Biochemist: The target is the probable septum site-determining protein MinC from an unclassified Clostridium, possibly just one domain of it.

Target sequence: MRRAVKKETAKDETKEVKELGLHGIKKSFNKEIATSKTKFYKGSLRSGQKIEFEGSLVILGDVNAGAEVLAEDNVVVLGNLRGMAHAGAKGNKEAIIAAASIESAQVRIADIVKEIEKESDSEEIAKYAYVNKEGEIILTQ

Starting minibinder: DEEEGRAILIRALIKIFFNMLEYIEEQGDEDLYEKAIEKYERFRDSIDMSDFFELMKEFLERYEEEQ

The two are predicted to dock like this:
Amino acid sequence: MRRAVKKETAKDETKEVKELGLHGIKKSFNKEIATSKTKFYKGSLRSGQKIEFEGSLVILGDVNAGAEVLAEDNVVVLGNLRGMAHAGAKGNKEAIIAAASIESAQVRIADIVKEIEKESDSEEIAKYAYVNKEGEIILTQ
Amino acid sequence: DEEEGRAILIRALIKIFFNMLEYIEEQGDEDLYEKAIEKYERFRDSIDMSDFFELMKEFLERYEEEQ
């Protein structure tokens, strides 16, 4: 209900972020978006396969055991992550790893490594990995 | 603490979403562009990352069918 105010005050960024449409959010992130790159890849990775990208990487498929994905920024797997994913490969601890399900896998963010062993009878689904302020990889739903 | 993790995740995924929108815009796919905006606006306030994953999946599946 505040669209008229938003259009006239493109500079009023902080308290109207939630009310801004996609155009307003794109303007506030313009420099960060312009310097970021994302590769979109359709396909599953099998043992022995590896993909690397100097940016963020989005996989439409599974990353199976023995497969590796490595990105300088974020990694998103639109499928099951069972292999190795390395986000923030050049030291970016603010990079994240996301997947439809992070199963028994190795996740790395920057220089931090976490081995994940998923119990076969567990109903918990880990989807996201990030580094907290203590420098530890945290898994969450 | 939980809020910190959520903020980190949201910022990363929003940036990737805008990279996806730039790609769609360059392809001239107005129908998919409008669908992407609509889905983003629906869960912007809820911040439901599952809907964001489904949006990216729909985009990649639809676009790749033309190749």

Structural biologist: Every structure here, and every gain, loss or lack of change in binding, is computed rather than measured.

Biochemist: The first step changes the binder's leucine 13 to methionine and isoleucine 37 to proline. What happens?

Structural biologist: Predicted binding is reduced. Met13, in helix 1, rests against target Val76, which leucine only grazes. Pro37 still touches target Leu22, but binder Phe17 and Leu21 lose it. Proline may distort helix 2, since it lacks the backbone hydrogen a helix needs.

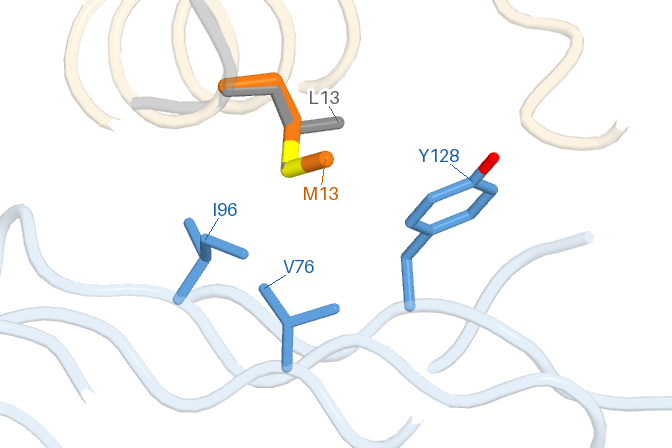
Leucine 13 to methionine near target Val76, Ile96 and Tyr128, with the old side chain gray, the new orange and target residues blue. Only one of the repeated predictions is pictured each time, with dashes for its possible hydrogen bonds; the discussion ignores those that don't recur across predictions.

Biochemist: And arginine 11 to lysine with leucine 13 to methionine?

Structural biologist: This pair is predicted to be tolerated. In helix 1, Arg11 lies against target Phe29 and pairs with Glu32; lysine pairs with target Glu94 instead as the binder shifts. Met13 makes only glancing contact, and its tolerance here casts suspicion on the earlier proline.

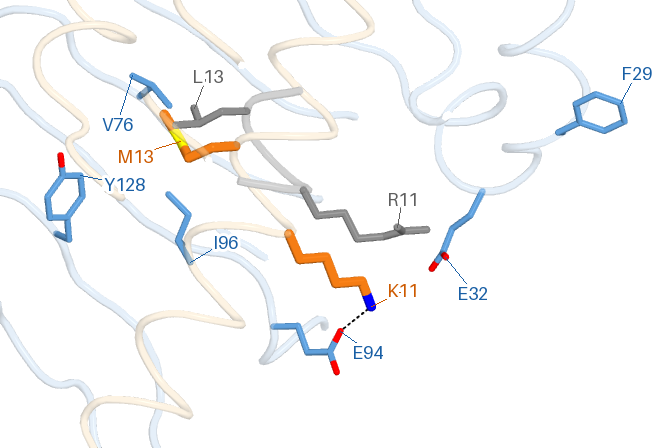
Arginine 11 to lysine and leucine 13 to methionine, with target Phe29, Glu32, Val76 and Glu94.

Biochemist: What about phenylalanine 18 to leucine and isoleucine 37 to leucine?

Structural biologist: Predicted affinity is about the same. Phe18 in helix 1 spans target Leu22, Ile25, Lys26 and Ile33, while leucine keeps only Ile25. Residue 37 moves to target Gly21. The binder repositions, and a new salt bridge from its Glu22 to target Lys26 may compensate.

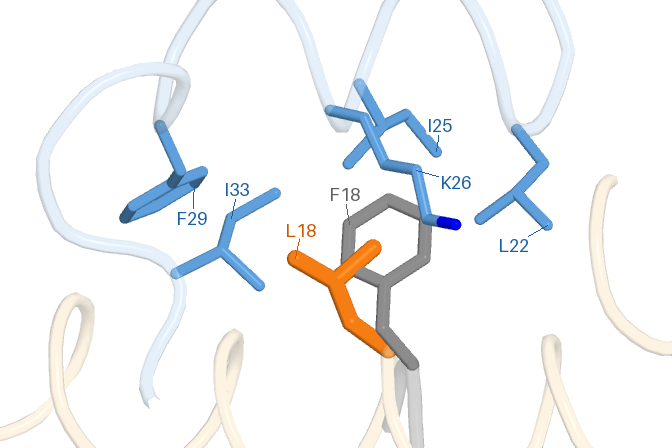
Phenylalanine 18 to leucine beside target Leu22, Ile25, Lys26 and Ile33.

Biochemist: Arginine 11 to aspartate, with leucine 21 to glutamine?

Structural biologist: That is expected to be a weaker binder. Both helix 1 positions lose their target partners, Phe29 and Glu32 for residue 11 and Leu22 for residue 21, and the binder shifts. Aspartate plausibly repels Glu32, and polar glutamine suits a hydrophobic neighbor poorly.

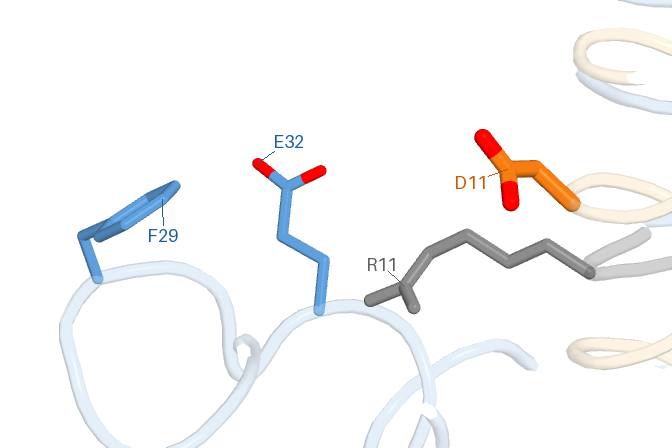
Arginine 11 to aspartate near target Phe29 and Glu32.

Biochemist: How about isoleucine 8 to proline and glutamate 22 to lysine?

Structural biologist: Predicted binding is essentially unchanged. Early in helix 1, Pro8 gives up target Tyr130, but binder Glu4 takes over that contact in a shifted pose. Lys22 has no lasting partner, though glutamate only brushes the target anyway.

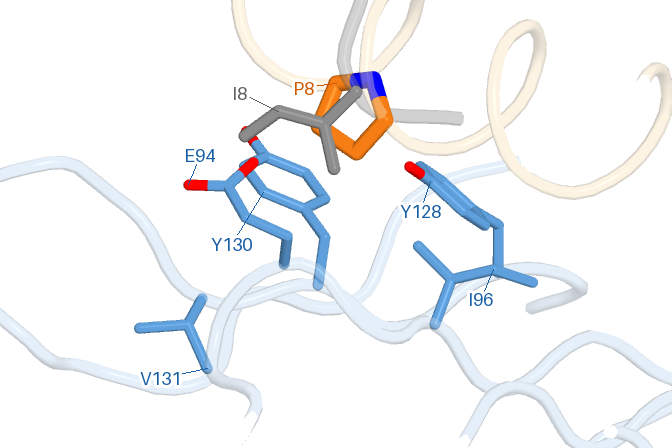
Isoleucine 8 to proline near target Glu94, Ile96 and Tyr130.

Biochemist: Leucine 13 to isoleucine and phenylalanine 53 to leucine?

Structural biologist: Together they are predicted to destabilize the complex. Residue 13 stays marginal. Phe53, in helix 3, covers target Leu78, Ala98, Ala99, Ala100 and Tyr128; leucine keeps Ala99 and Tyr128 and adds Lys127. Poorer coverage of that hydrophobic patch may contribute, but neither mutation is isolated.

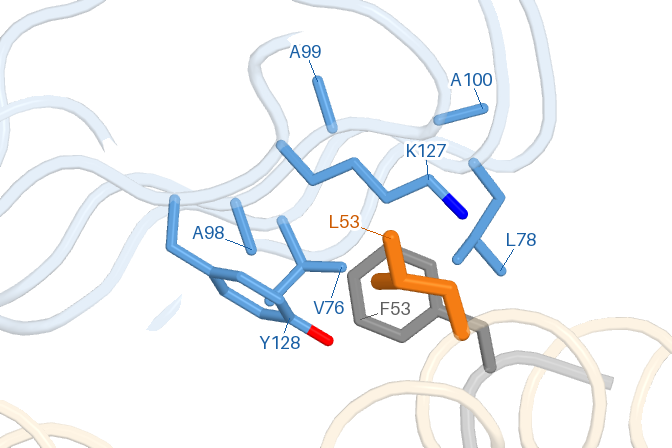
Phenylalanine 53 to leucine among target Leu78, Ala98, Ala99, Ala100, Lys127 and Tyr128.

Biochemist: What comes of alanine 12 to leucine with phenylalanine 53 to isoleucine?

Structural biologist: Predicted affinity is much lower. No reliable bound arrangement emerges, so the new contacts are unknown. Ala12 in helix 1 sits against target Ile96, where leucine might be too bulky, and isoleucine may fit the Phe53 site poorly.

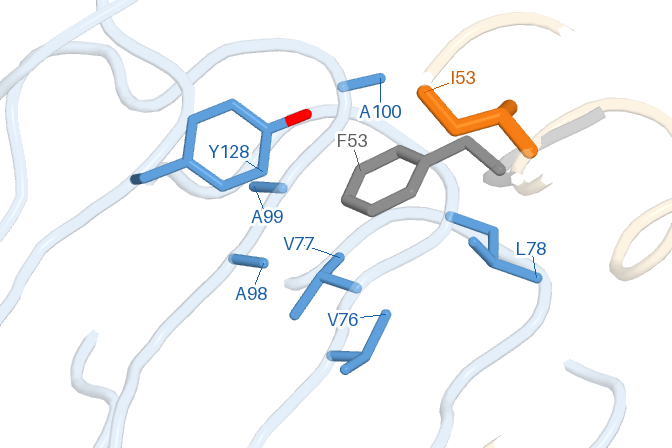
Phenylalanine 53 to isoleucine, overlaid on the running best's pose, near target Val76, Leu78 and Tyr128.

Biochemist: And lysine 57 to phenylalanine with phenylalanine 59 to glutamate?

Structural biologist: These helix 3 mutations are predicted to be severely damaging. Residue 57 trades target Leu60 for a faint touch on Leu78, residue 59 loses target Phe40, and the binder shifts. Replacing a ring with a charge beside Phe40 is probably costly, though either mutation could be responsible.

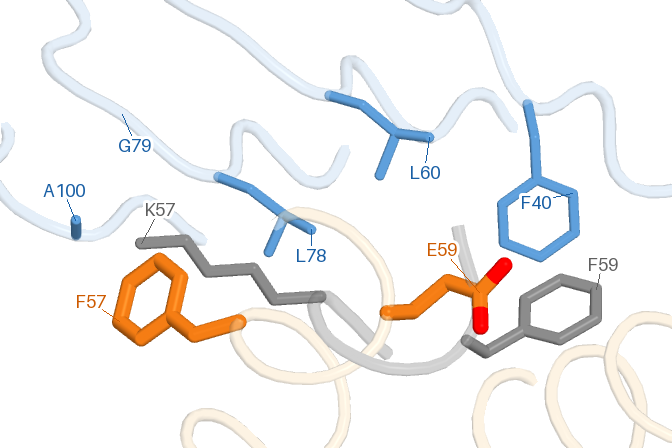
Lysine 57 to phenylalanine and phenylalanine 59 to glutamate, with target Phe40, Leu60 and Leu78.

Biochemist: Asparagine 19 to histidine and methionine 49 to leucine?

Structural biologist: Predicted binding is improved, and this becomes the running best. In helix 1, His19 keeps asparagine's hydrogen bonds to target Ser36 and Thr38, adds others to the backbone of Ile33 and Ser36, and lies against Lys37. Leu49 in helix 3 retains target Tyr128. Histidine's larger polar ring seems the likelier contributor, although the mutations come together.

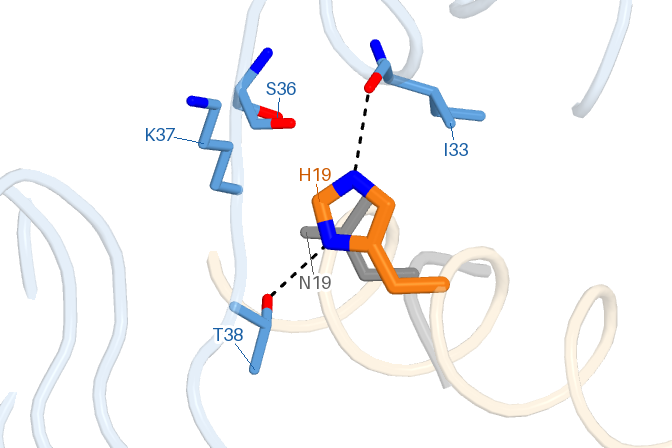
Asparagine 19 to histidine beside target Ile33, Ser36, Lys37 and Thr38.

Biochemist: From that design, isoleucine 16 to methionine and histidine 19 to asparagine?

Structural biologist: Predicted affinity is lower. Asn19 forfeits the backbone hydrogen bonds. In helix 1, Ile16 nestles among target Thr38, Phe40, Ser56 and Val58; methionine keeps Ser56 but turns toward Asn74 and Val76. Either loss could matter.

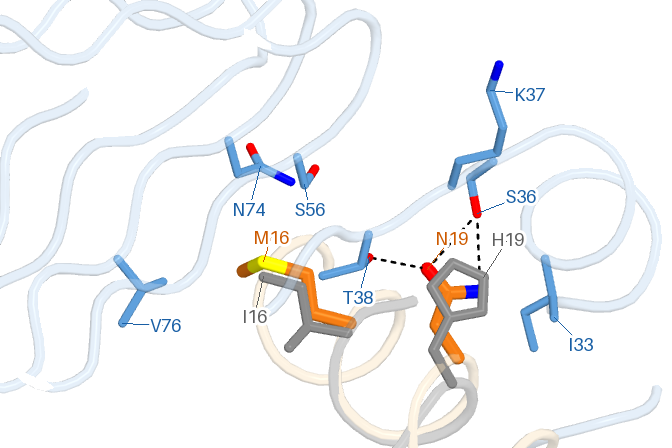
Histidine 19 to asparagine and isoleucine 16 to methionine, with target Ser36, Thr38, Ser56 and Val76.

Biochemist: Phenylalanine 17 to lysine, plus glutamate 22 to aspartate?

Structural biologist: Both together are predicted to be tolerated. In the running best, these helix 1 residues only skim the target, Phe17 at Leu22 and Glu22 at Lys26 and Ile33. Their replacements make no lasting contact, but there seems little to lose.

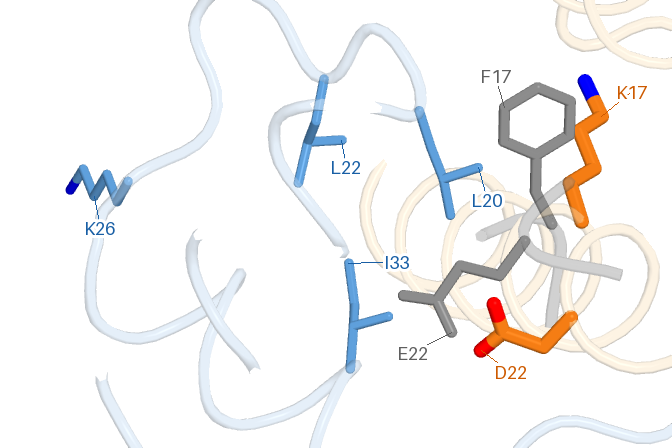
Glutamate 22 to aspartate and phenylalanine 17 to lysine near target Leu22, Lys26 and Ile33.

Biochemist: What about isoleucine 14 to leucine and lysine 15 to arginine?

Structural biologist: Predicted binding stays level. Leu14 preserves helix 1's contact with target Phe29, and residue 15 switches its salt bridge from target Asp73 to Glu32. Both mutations conserve the chemistry, which probably explains the tolerance.

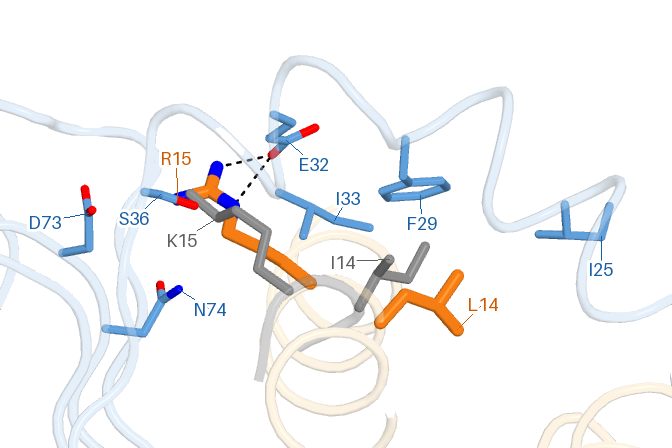
Lysine 15 to arginine and isoleucine 14 to leucine, with target Phe29, Glu32 and Asp73.

Biochemist: Glutamate 22 to glutamine with phenylalanine 53 to asparagine?

Structural biologist: A weaker binder is expected. Gln22 remains peripheral. Phe53 in the running best reaches target Val76, Leu78, Ala98, Ala99 and Ala100, whereas asparagine retains only Leu78. A small polar group likely suits this nonpolar surface badly.

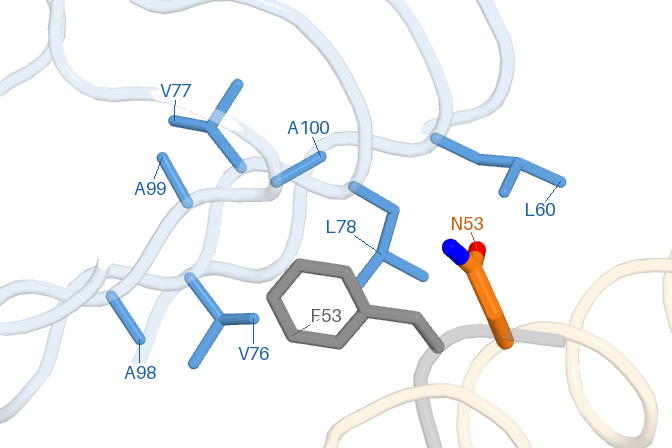
Phenylalanine 53 to asparagine near target Val76, Leu78, Ala98, Ala99 and Ala100.

Biochemist: And leucine 9 to methionine with phenylalanine 53 to leucine?

Structural biologist: Predicted affinity hardly moves. Met9 in helix 1 keeps target Tyr128 but loses Ile96, and Leu53 holds only target Leu78. The contacts don't explain why so little changes. Leucine at 53 can evidently be tolerated, so its earlier showing may depend on the accompanying residues.

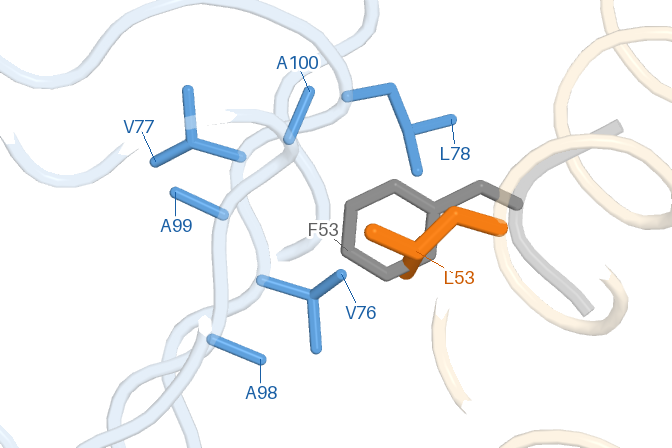
Phenylalanine 53 to leucine near target Val76, Leu78 and Ala98.

Biochemist: Leucine 9 to tyrosine and leucine 13 to asparagine?

Structural biologist: This step is predicted to destabilize the complex. Tyr9 keeps target Ile96 and Tyr128, while Asn13 loses leucine's light touch on target Val76 and Ile96. The contacts reveal little, but tyrosine's bulk or asparagine's polarity in a hydrophobic setting could be the cause.

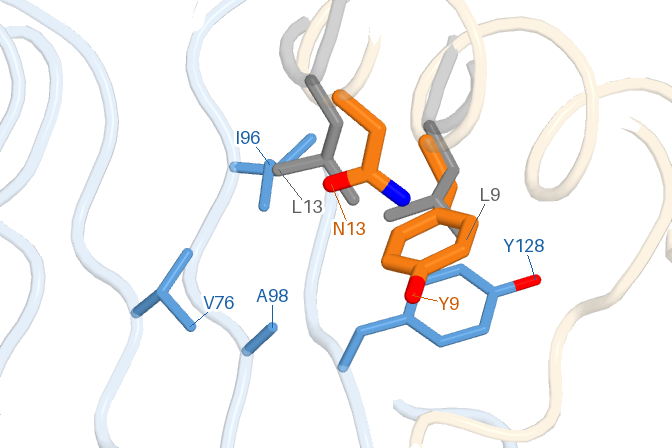
Leucine 9 to tyrosine and leucine 13 to asparagine, with target Val76, Ile96 and Tyr128.

Biochemist: How do glutamate 25 to methionine and phenylalanine 53 to valine fare?

Structural biologist: Predicted binding is reduced. Residue 25, in helix 1, has no stable contact either way. Val53 reaches only target Leu78. So does the tolerated leucine, so valine's shorter, branched shape or lower helix preference may matter more than which residues it touches.

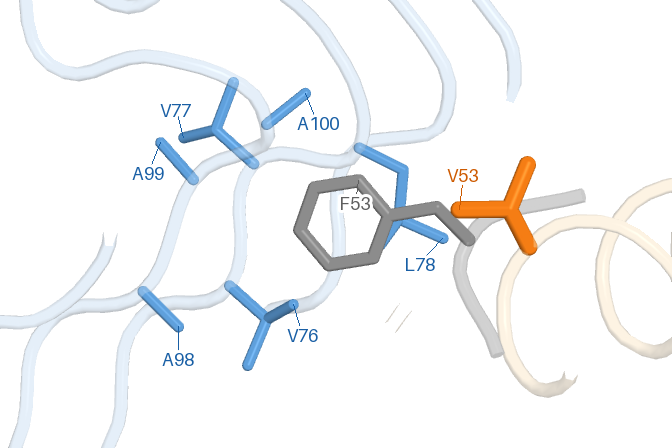
Phenylalanine 53 to valine near target Val76, Leu78 and Ala98.

Biochemist: Isoleucine 8 to valine with leucine 9 to methionine?

Structural biologist: The predicted effect is neutral. Val8 loosens its hold on target Tyr130, and Met9 again keeps Tyr128 without Ile96. This end of helix 1 appears to accept modest hydrophobic substitutions.

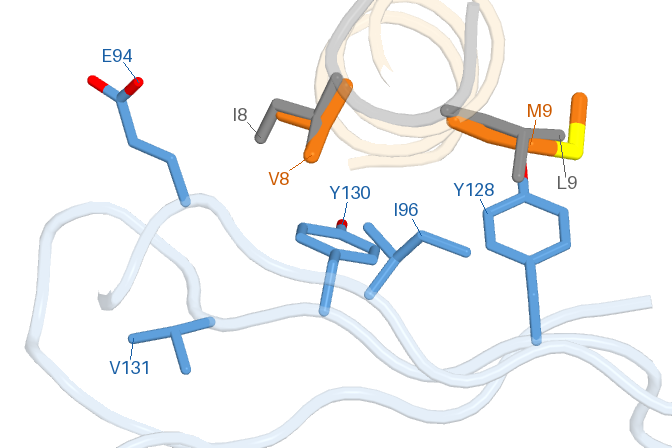
Leucine 9 to methionine and isoleucine 8 to valine, with target Ile96, Tyr128 and Tyr130.

Biochemist: And arginine 6 to lysine with lysine 15 to glutamate?

Structural biologist: The combination is predicted to be damaging. Residue 6, in helix 1, engages the target in neither form. Glu15 hydrogen-bonds to target Ser36 but loses the Asp73 salt bridge and the Glu32 contact. Reversing the charge beside those acids is the probable cause.

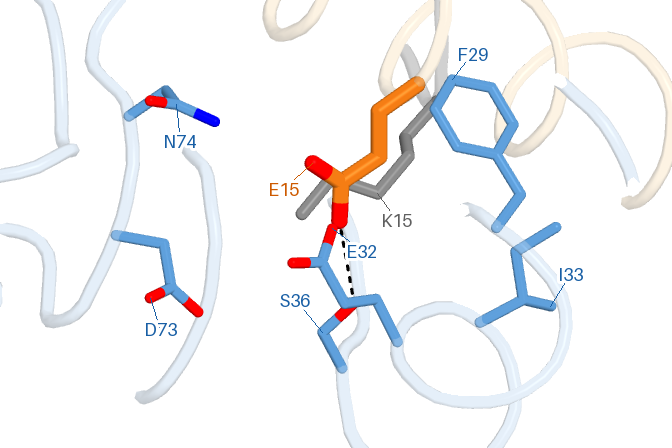
Lysine 15 to glutamate near target Glu32, Ser36 and Asp73.

Biochemist: What about glutamate 4 to proline and leucine 60 to isoleucine?

Structural biologist: They are predicted to stabilize the complex, giving a new running best. Pro4, near the start of helix 1 where proline is more easily accommodated, drops glutamate's backbone hydrogen bond to target Lys133. Ile60 in helix 3 keeps target Phe40 and Leu60 and adds Lys42. Binder Glu61, Glu64 and Glu66 also gain contacts there. A closer fit at that end may help, but neither mutation is tested alone.

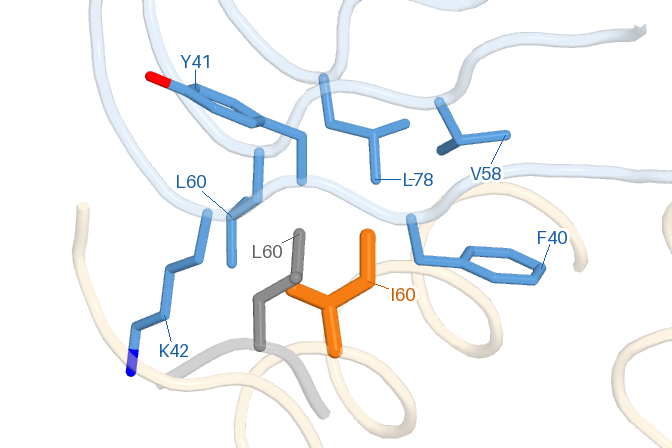
Leucine 60 to isoleucine beside target Phe40, Lys42 and Leu60.

Biochemist: Which design is best overall?

Structural biologist: That one, carrying Pro4, His19, Leu49 and Ile60. It is expected to be a much stronger binder than the starting design, and its modelled interface is confident.

Final sequence: DEEPGRAILIRALIKIFFHMLEYIEEQGDEDLYEKAIEKYERFRDSIDLSDFFELMKEFIERYEEEQ

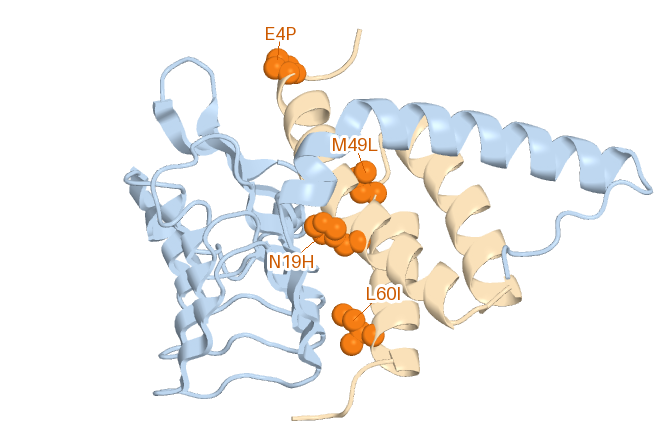
The whole final complex, with the target pale blue, the binder pale orange and side chains that differ from the start as orange spheres.

Biochemist: So what does this target want from a binder?

Structural biologist: The predictions favor hydrophobic side chains along its strands: binder Ile16 against target Phe40 and Val58, Met20, Phe59 and Ile60 against Phe40, Leu9 and Leu49 against Tyr128, and a small Ala12 against Ile96. Over target Val76, Leu78 and the neighboring alanines, binder Phe53 gives the broadest coverage, with leucine only sometimes tolerated. Binder Phe18, Leu21, Ile37 and Tyr40 cover the helical surface around target Leu22.

Among polar residues, they favor binder His19, hydrogen-bonding around target Ser36 and Thr38, and positive charges at binder positions 11 and 15 near target Glu32. Binder positions 8, 17 and 22 look forgiving.

Because the mutations come in pairs, the warnings are inferences. The predictions disfavor acids at binder positions 11, 15 and 59, polar residues at 13 and 21, asparagine, valine or isoleucine at 53, extra bulk at 12, and proline at 37 in helix 2.